Our starting design is a 68-residue minibinder that lays two helices against a Sel1 repeat family protein.

Here is the target: MKFRSVSNPVTSTSHGVTPPKRISMRVAEWLLDSPRLGDSPSVKHLAGRLLKQPAREGVVAAQSRLGQLMCRECGNARDRRIGQDLLRQAARAGDDRARRALGEIEG

And here is the starting binder: SELIREMEEIGLRIAEPEVEGIDRIKKIAEKMSGKNRKKVEKVIEKMEDRLVKNFWEFDQKLDELEAQ

The two are predicted to dock like this:
């Protein structure tokens, strides 16, 4: 379990339990995985916004997916750096997609 | 804040059944062929476009509110 979750454990709903998929994650993945919608920059932007909250809350799949979007779709070094940090967090948590994505970026 | 985040959650809970329904209809359409498949795919595209447009407009409005 994450070390930083000790402040008010009764208010946390995600640790130690397998919660249902977050609606934002499901909608974001649906948008990005669509062959027709996923190529649109507007759709990628919307999906990225939907992934921010779950990634902030530590959902590994969200960190992996948002990290890839920020590294590939960003136009600046700051977003690329944030994306790489998200991928590193997801890879540390065992996400194979994040590990492979880091290998492609860092060579 | 919290109120804007709550509005996002409600909007997503309303959209989730549509997302699931569209995905199921798409899988059925994949088993169809010819002009009937194309007709169903065009209806799916309209449903998808409307859902995305609603989220985009909602998201832009929430961004405007957060900037205040």
């Amino acid at each position: 379990m994450k070390f930083r979750s000790v402040s008010n454990p009764v208010t946390s709903t995600s640790h130690g339990v397998t919660p249902p998929k977050r609606i934002s994650m499901r909608v974001a993945e649906w948008l990005l995985d669509s062959p027709r919608l996923g190529d649109s920059p507007s759709v990628k932007h919307l999906a990225g916004r939907l992934l921010k909250q779950p990634a902030r809350e530590g959902v590994v799949a969200a960190q992996s997916r948002l990290g890839q979007l920020m590294c590939r779709e960003c136009g600046n070094a700051r977003d690329r750096r944030i994306g790489q940090d998200l991928l590193r967090q997801a890879a540390r948590a065992g996400d194979d997609r994040a590990r492979r994505a880091l290998g492609e970026i860092e060579g | 804040s919290e109120l804007i985040r709550e509005m996002e959650e409600i909007g997503l809970r309303i959209a989730e059944p549509e997302v699931e329904g569209i995905d199921r209809i798409k899988k059925i359409a994949e088993k169809m062929s010819g002009k009937n498949r194309k007709k169903v795919e065009k209806v799916i595209e309209k449903m998808e476009d409307r859902l995305v447009k609603n989220f985009w407009e909602f998201d832009q409005k929430l961004d405007e509110l957060e900037a205040q």

All the structures and binding effects we discuss are computed, so experiments might tell a different story.

The binder's first helix rests on target Ile23, Val27 and Trp30 and forms salt bridges with target Arg26. Its second helix covers target Leu37, Val43 and Leu46, with acidic side chains reaching the target's Arg36 at one end and Arg49 at the other. Every mutation is in the binder, and each variant is built from, and compared with, the best design so far.

## E8D and K26A

We begin with two mutations. Binder Glu8 only grazes target Arg49, and binder Lys26 has no lasting contact. The predicted consequence of E8D with K26A is that binding holds. The binder sits differently, with Asp8 against target Ile23 and paired with target Arg26, and Ala26 brushing target Ser42. We keep the starting design.

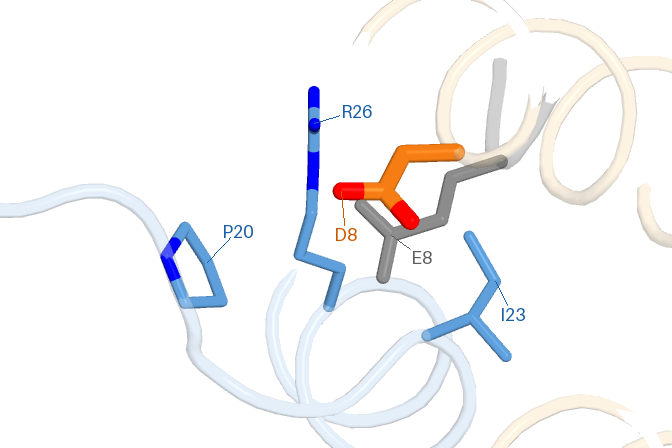
E8D near target Pro20, Ile23 and Arg26, with the old binder overlaid on the new pose, the old side chain gray, the new one orange and target residues blue. Dashes in these pictures mark polar contacts in a single prediction; some don't hold up in repeat predictions, and the text doesn't count them.

## E48I

Binder Glu48 lies against target Trp30 and Leu37 and forms a salt bridge with Arg36. For E48I, the computed verdict is unfavorable. The pose changes, and Ile48 meets target Leu46 instead. Glutamate offers both a short hydrocarbon stem and a charge, and that combination probably helps position the helix.

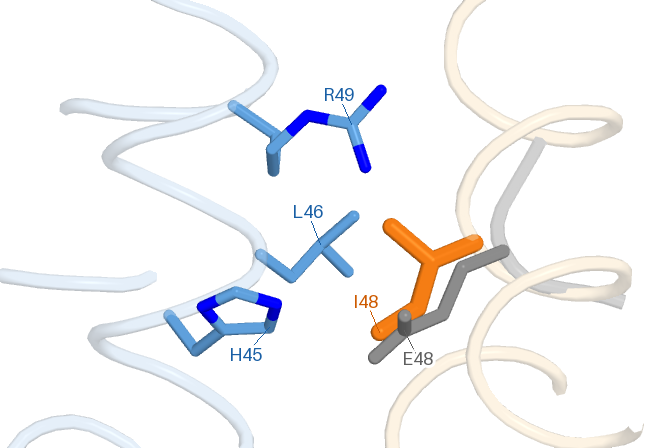
E48I with target His45, Leu46 and Arg49, the old binder overlaid on the new pose.

## W56M

Now take binder Trp56, which rests on target Ser42 and His45. After W56M, predicted binding is better than that of the best design so far. Methionine keeps target Ser42 and reaches Val43 and Leu46, while binder Phe55 picks up target Leu50. The bulky tryptophan may simply fit this spot poorly. We carry W56M forward.

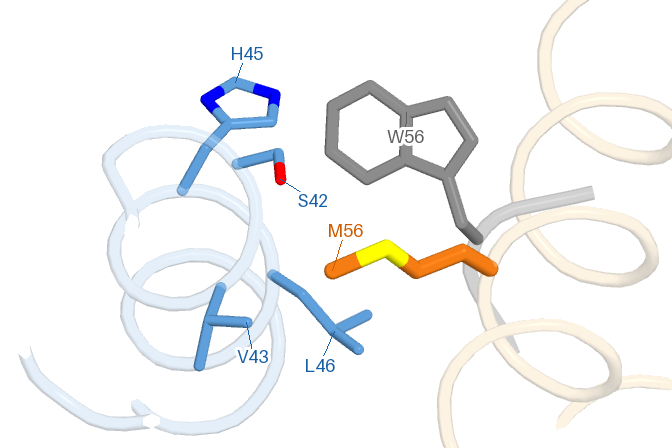
W56M with target Ser42, Val43, His45 and Leu46.

## D59F

One turn along, binder Asp59 touches target Leu46 and pairs with target Arg49. Under D59F, the modelled interface becomes stronger. The ring lies against target Arg49 and Leu50, while binder Phe55 lets go of that leucine. Arginine has a long stem to lean on, and covering nonpolar surface here seems worth more than the salt bridge. D59F stays.

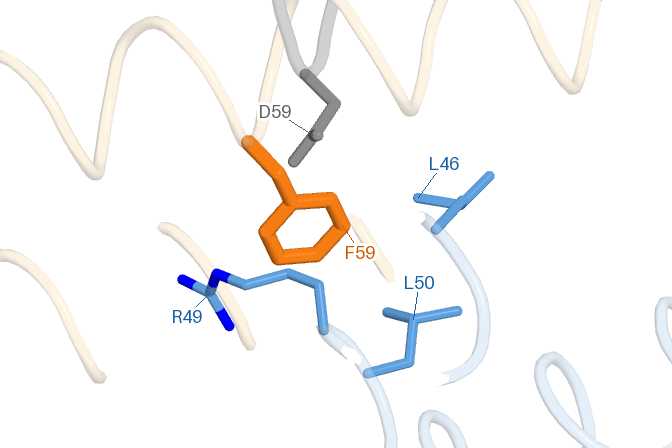
D59F with target Leu46, Arg49 and Leu50.

## E45R

Binder Glu45 leans on target Arg36 and makes a backbone hydrogen bond to it. With the charge reversal E45R, the binder is expected to grip about as well. Arginine keeps both interactions, although a little packing is lost elsewhere. A backbone bond plausibly cares little about side-chain charge. We stay with glutamate.

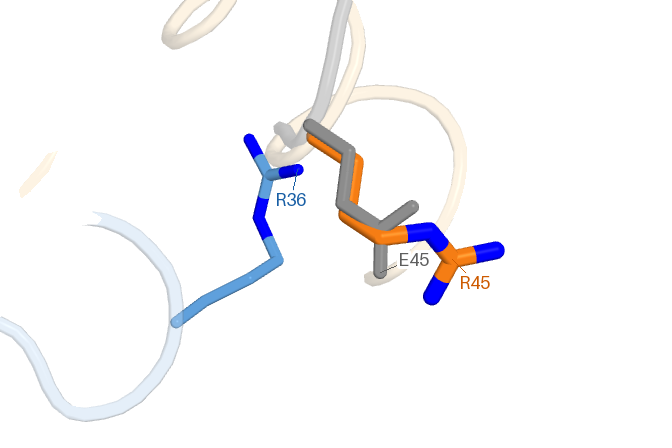
E45R beside target Arg36.

## E16G

On the first helix, Glu16 touches target Ile23 and pairs with target Arg26. Variant E16G behaves, in the prediction, as an equivalent binder. Glycine hardly reaches Ile23 and some second-helix contacts go, but binder Glu20 now bridges to target Arg26 and binder Val19 meets target Val27, which may compensate. We leave this mutation behind.

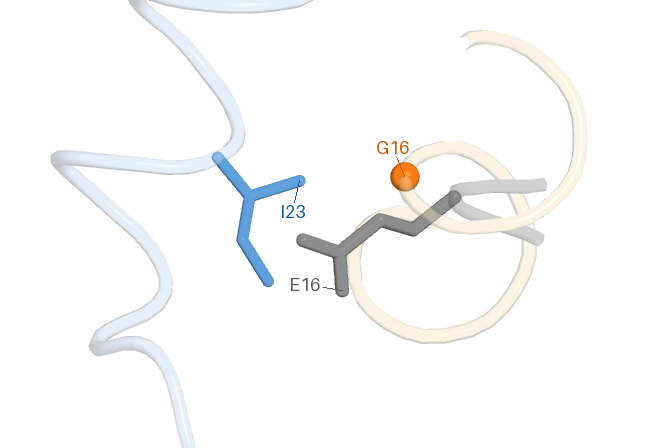
E16G beside target Ile23, with the old binder superimposed on the new pose.

## D49P

Binder Asp49 forms another salt bridge to target Arg36. When we make D49P, predicted binding worsens sharply. Proline has no stable contact, and the backbone bond from binder Glu45 to Arg36 disappears too. Proline lacks the amide hydrogen a helix needs, so distortion probably adds to the cost of the lost charge.

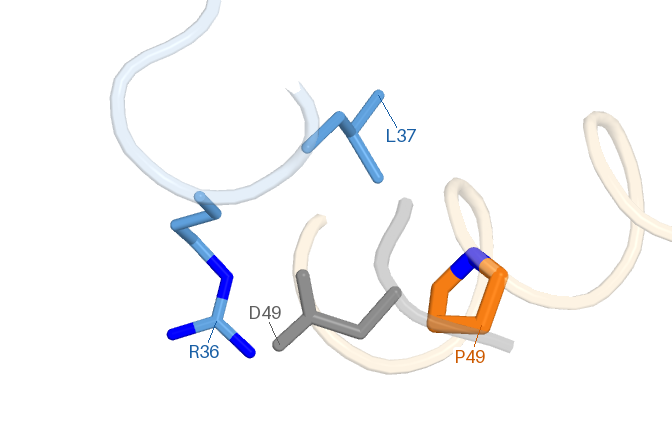
D49P with target Arg36 and Leu37.

## F55L and M56Y

Binder Phe55 touches target Val27 and Leu46, and its neighbor Met56 now touches target Ser42 and Leu46. Looking at F55L with M56Y, the computed verdict is favorable. Leu55 retains target Leu46, Tyr56 lies on target Ser42 and His45, and binder Val52 gains target Val43. The helix may seat more comfortably, though this variant cannot divide the credit. Both mutations go forward.

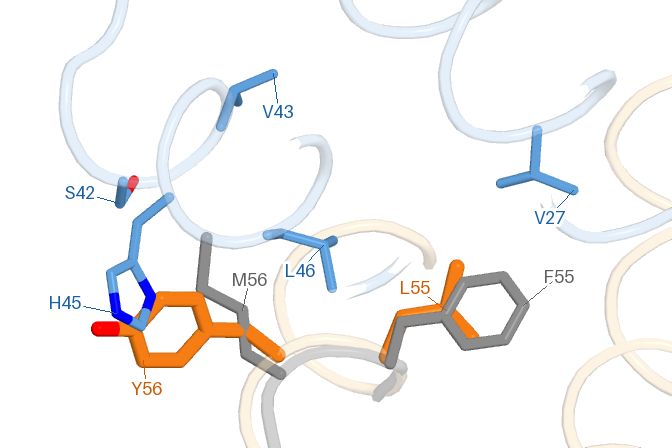
F55L and M56Y with target Val27, Ser42, Val43, His45 and Leu46.

## D49E

We return to binder Asp49 and its salt bridge with target Arg36. After D49E, modelled binding is on par with the best design so far. Glutamate makes the same bridge, so the flexible arginine apparently accommodates either length of acid. Aspartate remains.

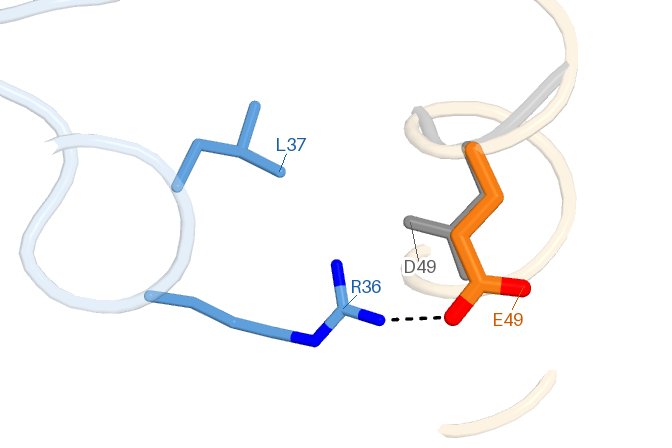
D49E with target Arg36 and Leu37.

## E16I and E45G

Recall that binder Glu16 contacts target Ile23 and Arg26, while binder Glu45 contacts target Arg36. Under E16I with E45G, the predicted interface is neither stronger nor weaker. Isoleucine rests on the same partners without a salt bridge, and glycine keeps the backbone bond to Arg36, suggesting that the side chain at 45 is dispensable. Neither is adopted.

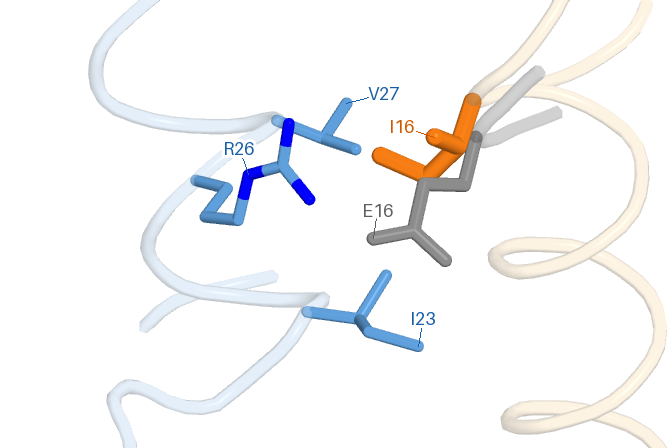
E16I with target Ile23, Arg26 and Val27.

## L12Y

Binder Leu12 nestles among target Ile23, Ser24 and Val27. With L12Y, the binder is predicted to grip less well. Tyrosine keeps the first two but trades target Val27 for Leu50, and binder Arg5 comes near the like-charged target Arg56. The larger, more polar ring probably suits this patch poorly, so leucine stays.

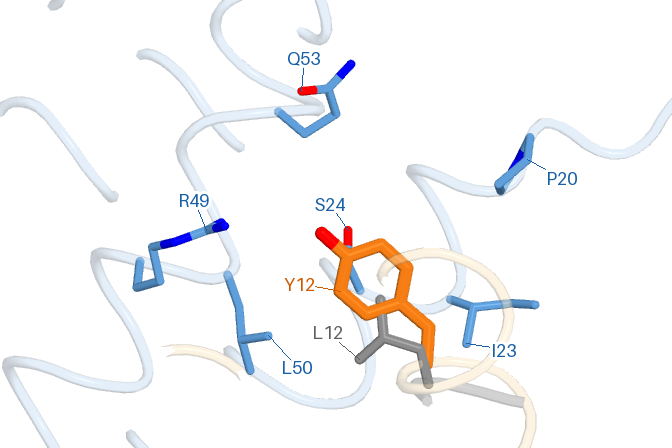
L12Y with target residues including Ile23, Ser24 and Leu50, the old binder overlaid on the new pose.

## E16I

Next we change only binder Glu16, the partner of target Ile23 and Arg26. E16I comes out as an equivalent binder in the computation. Isoleucine again lies against both, so packing may stand in for the salt bridge, or, given the glycine result, the position may just contribute little. Our design is unchanged.

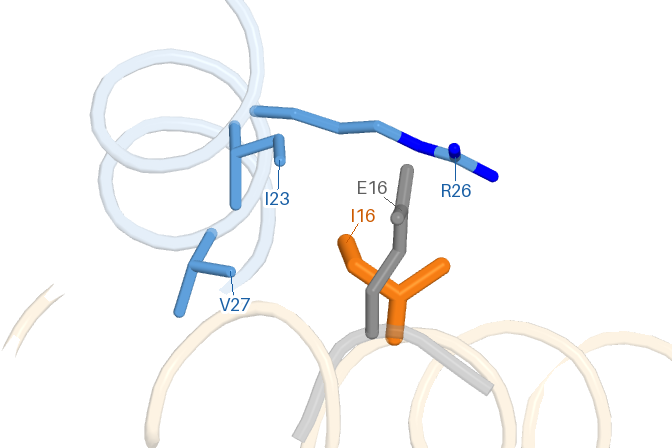
E16I beside target Ile23, Arg26 and Val27.

## F59Q

Binder Phe59 covers target Arg49 and Leu50. The predicted consequence of F59Q is that binding worsens. Glutamine only skims target Leu46, Arg49 and Leu50, and binder Glu8 loses a salt bridge to that arginine. This supports the idea that position 59 needs a hydrophobic group.

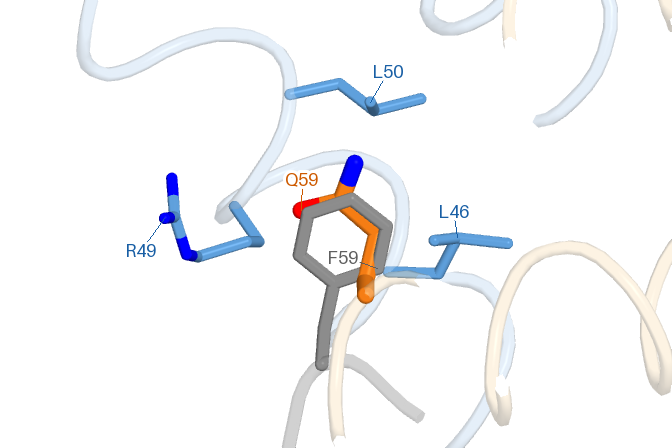
F59Q with target Leu46, Arg49 and Leu50.

## V52E

In the middle of the interface, binder Val52 sits on target Leu37 and Val43. For V52E, the modelled verdict is strongly unfavorable. The binder adopts another pose, where Glu52 touches target Leu46 and Leu50 and pairs with target Arg49. Burying a charge at the original site is probably too costly, and the new salt bridge does not make up for it.

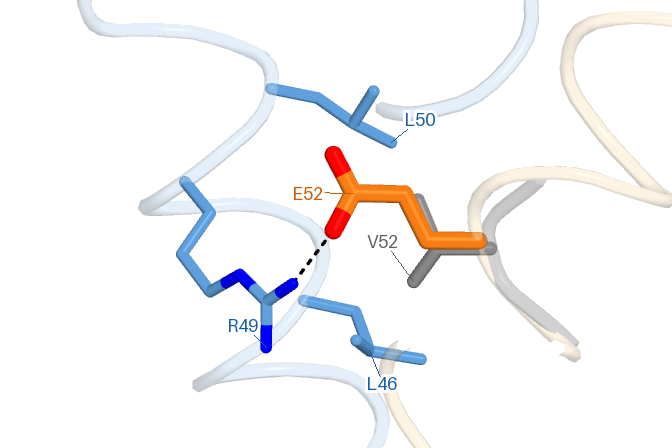
V52E with target Leu46, Arg49 and Leu50, the old binder superimposed on the new pose.

## V19A and F59L

Binder Val19 touches target Trp30, and binder Phe59 covers target Arg49 and Leu50. After V19A with F59L, expected binding matches the best design so far. Alanine still reaches Trp30 and leucine still reaches Leu50, so smaller nonpolar groups appear sufficient, at least together. We keep valine and phenylalanine.

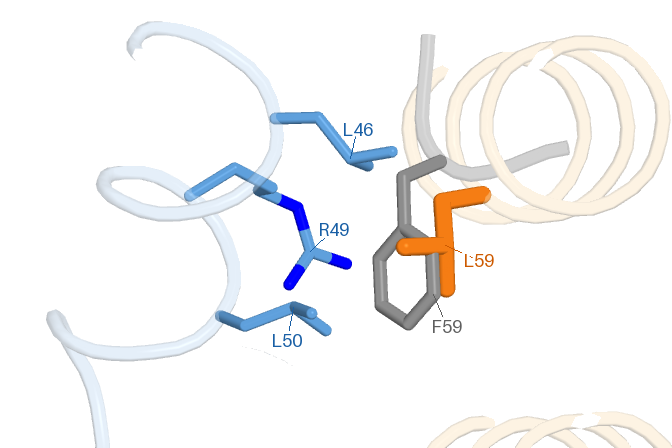
F59L with target Leu46, Arg49 and Leu50.

## Y56T

What about binder Tyr56, lying on target Ser42 and His45? Under Y56T, the computed interface is no stronger and no weaker. Threonine merely brushes target Leu46, so the ring's contacts seem to add little. Tyrosine remains in place.

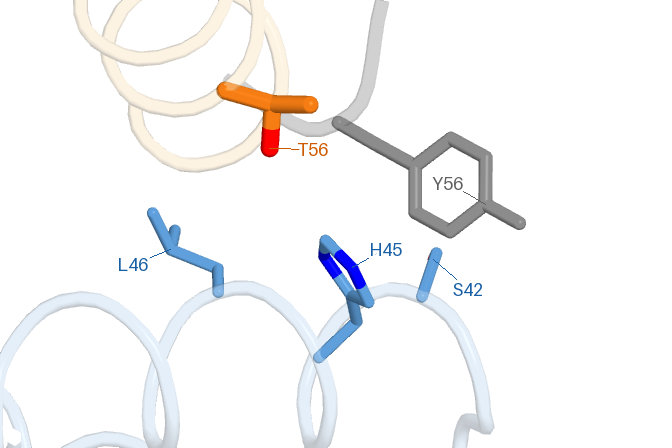
Y56T with target Ser42, His45 and Leu46.

## L12E and F59E

Binder Leu12 contacts target Ile23, Ser24 and Val27, and binder Phe59 contacts target Arg49 and Leu50. With L12E and F59E, the predicted grip is far worse. Glu12 loses target Val27, and Glu59 leaves both partners for target Leu46. Charges on two hydrophobic patches are the likely trouble, though we cannot separate their effects.

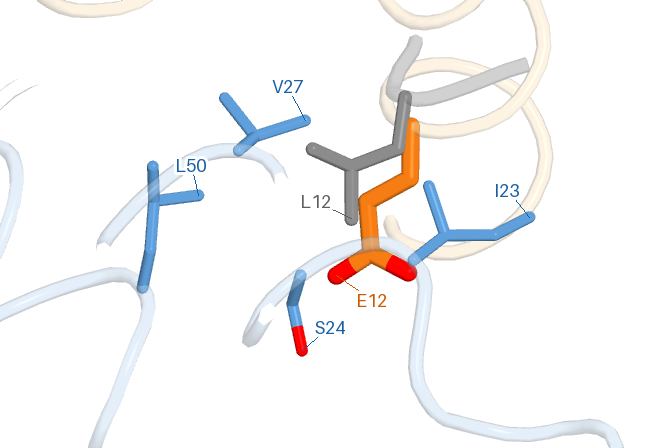
L12E with target Ile23, Ser24, Val27 and Leu50.

## V19A and Y56M

Again binder Val19 starts on target Trp30, and binder Tyr56 on target Ser42 and His45. V19A with Y56M is modelled as an equivalent binder. Alanine keeps Trp30, and methionine touches target Ser42 and Leu46. This hints that F55L mattered more in the earlier pair, although no variant tests it alone. We adopt neither mutation.

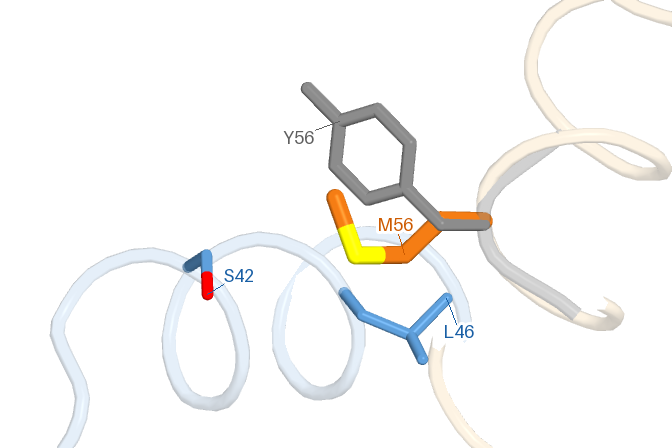
Y56M with target Ser42 and Leu46, the old binder overlaid on the new pose.

## L55P

Binder Leu55 rests against target Leu46. When we make L55P, predicted binding worsens drastically. No reliable pose emerges, so we have no contacts to interpret. A proline here probably disrupts the helix that presents much of the binding surface.

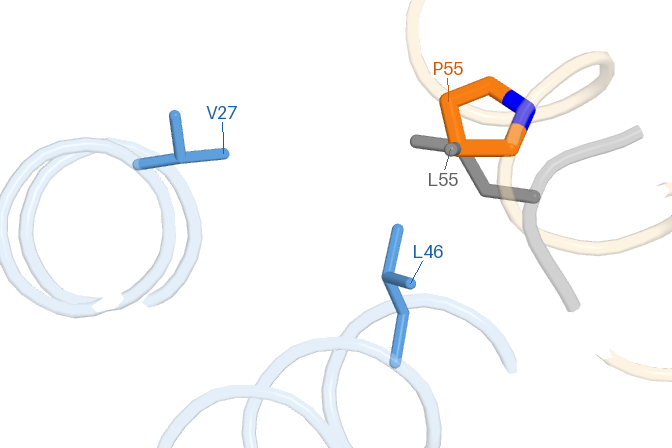
L55P with target Val27 and Leu46.

## What this target wants

The best design overall carries F55L, W56Y and D59F relative to the start. It is predicted to bind far better, with a confidently modelled interface.

Here is its sequence: SELIREMEEIGLRIAEPEVEGIDRIKKIAEKMSGKNRKKVEKVIEKMEDRLVKNLYEFFQKLDELEAQ

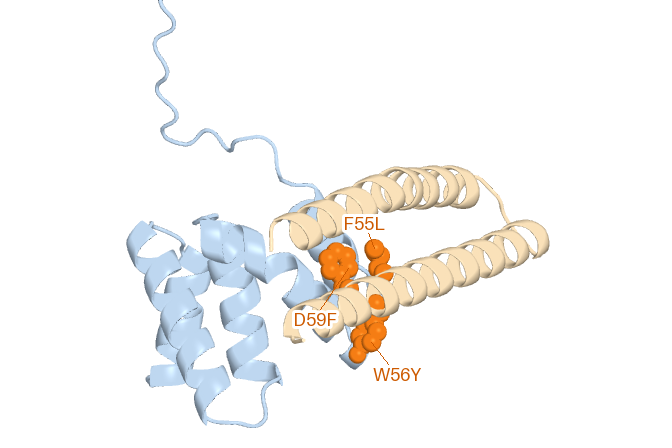
The whole final complex, with the target pale blue, the binder pale orange and the side chains that differ from the start as orange spheres.

So the predictions favor a hydrophobic center. They want binder Leu12 on target Ile23 and Val27, binder Val52 on target Leu37 and Val43, and binder Leu55 on target Leu46. At binder position 59 they favor phenylalanine, or perhaps leucine, reaching target Leu50. Beside that center, they favor acids at binder positions 48 and 49, facing target Arg36.

Binder positions 16 and 45 are forgiving, 19 accepts alanine in the pairs tried, and 56 takes tyrosine, methionine or threonine, with tryptophan less favored. What the predictions advise against is a charged or polar group in the hydrophobic center, including tyrosine at 12, and proline within the second helix.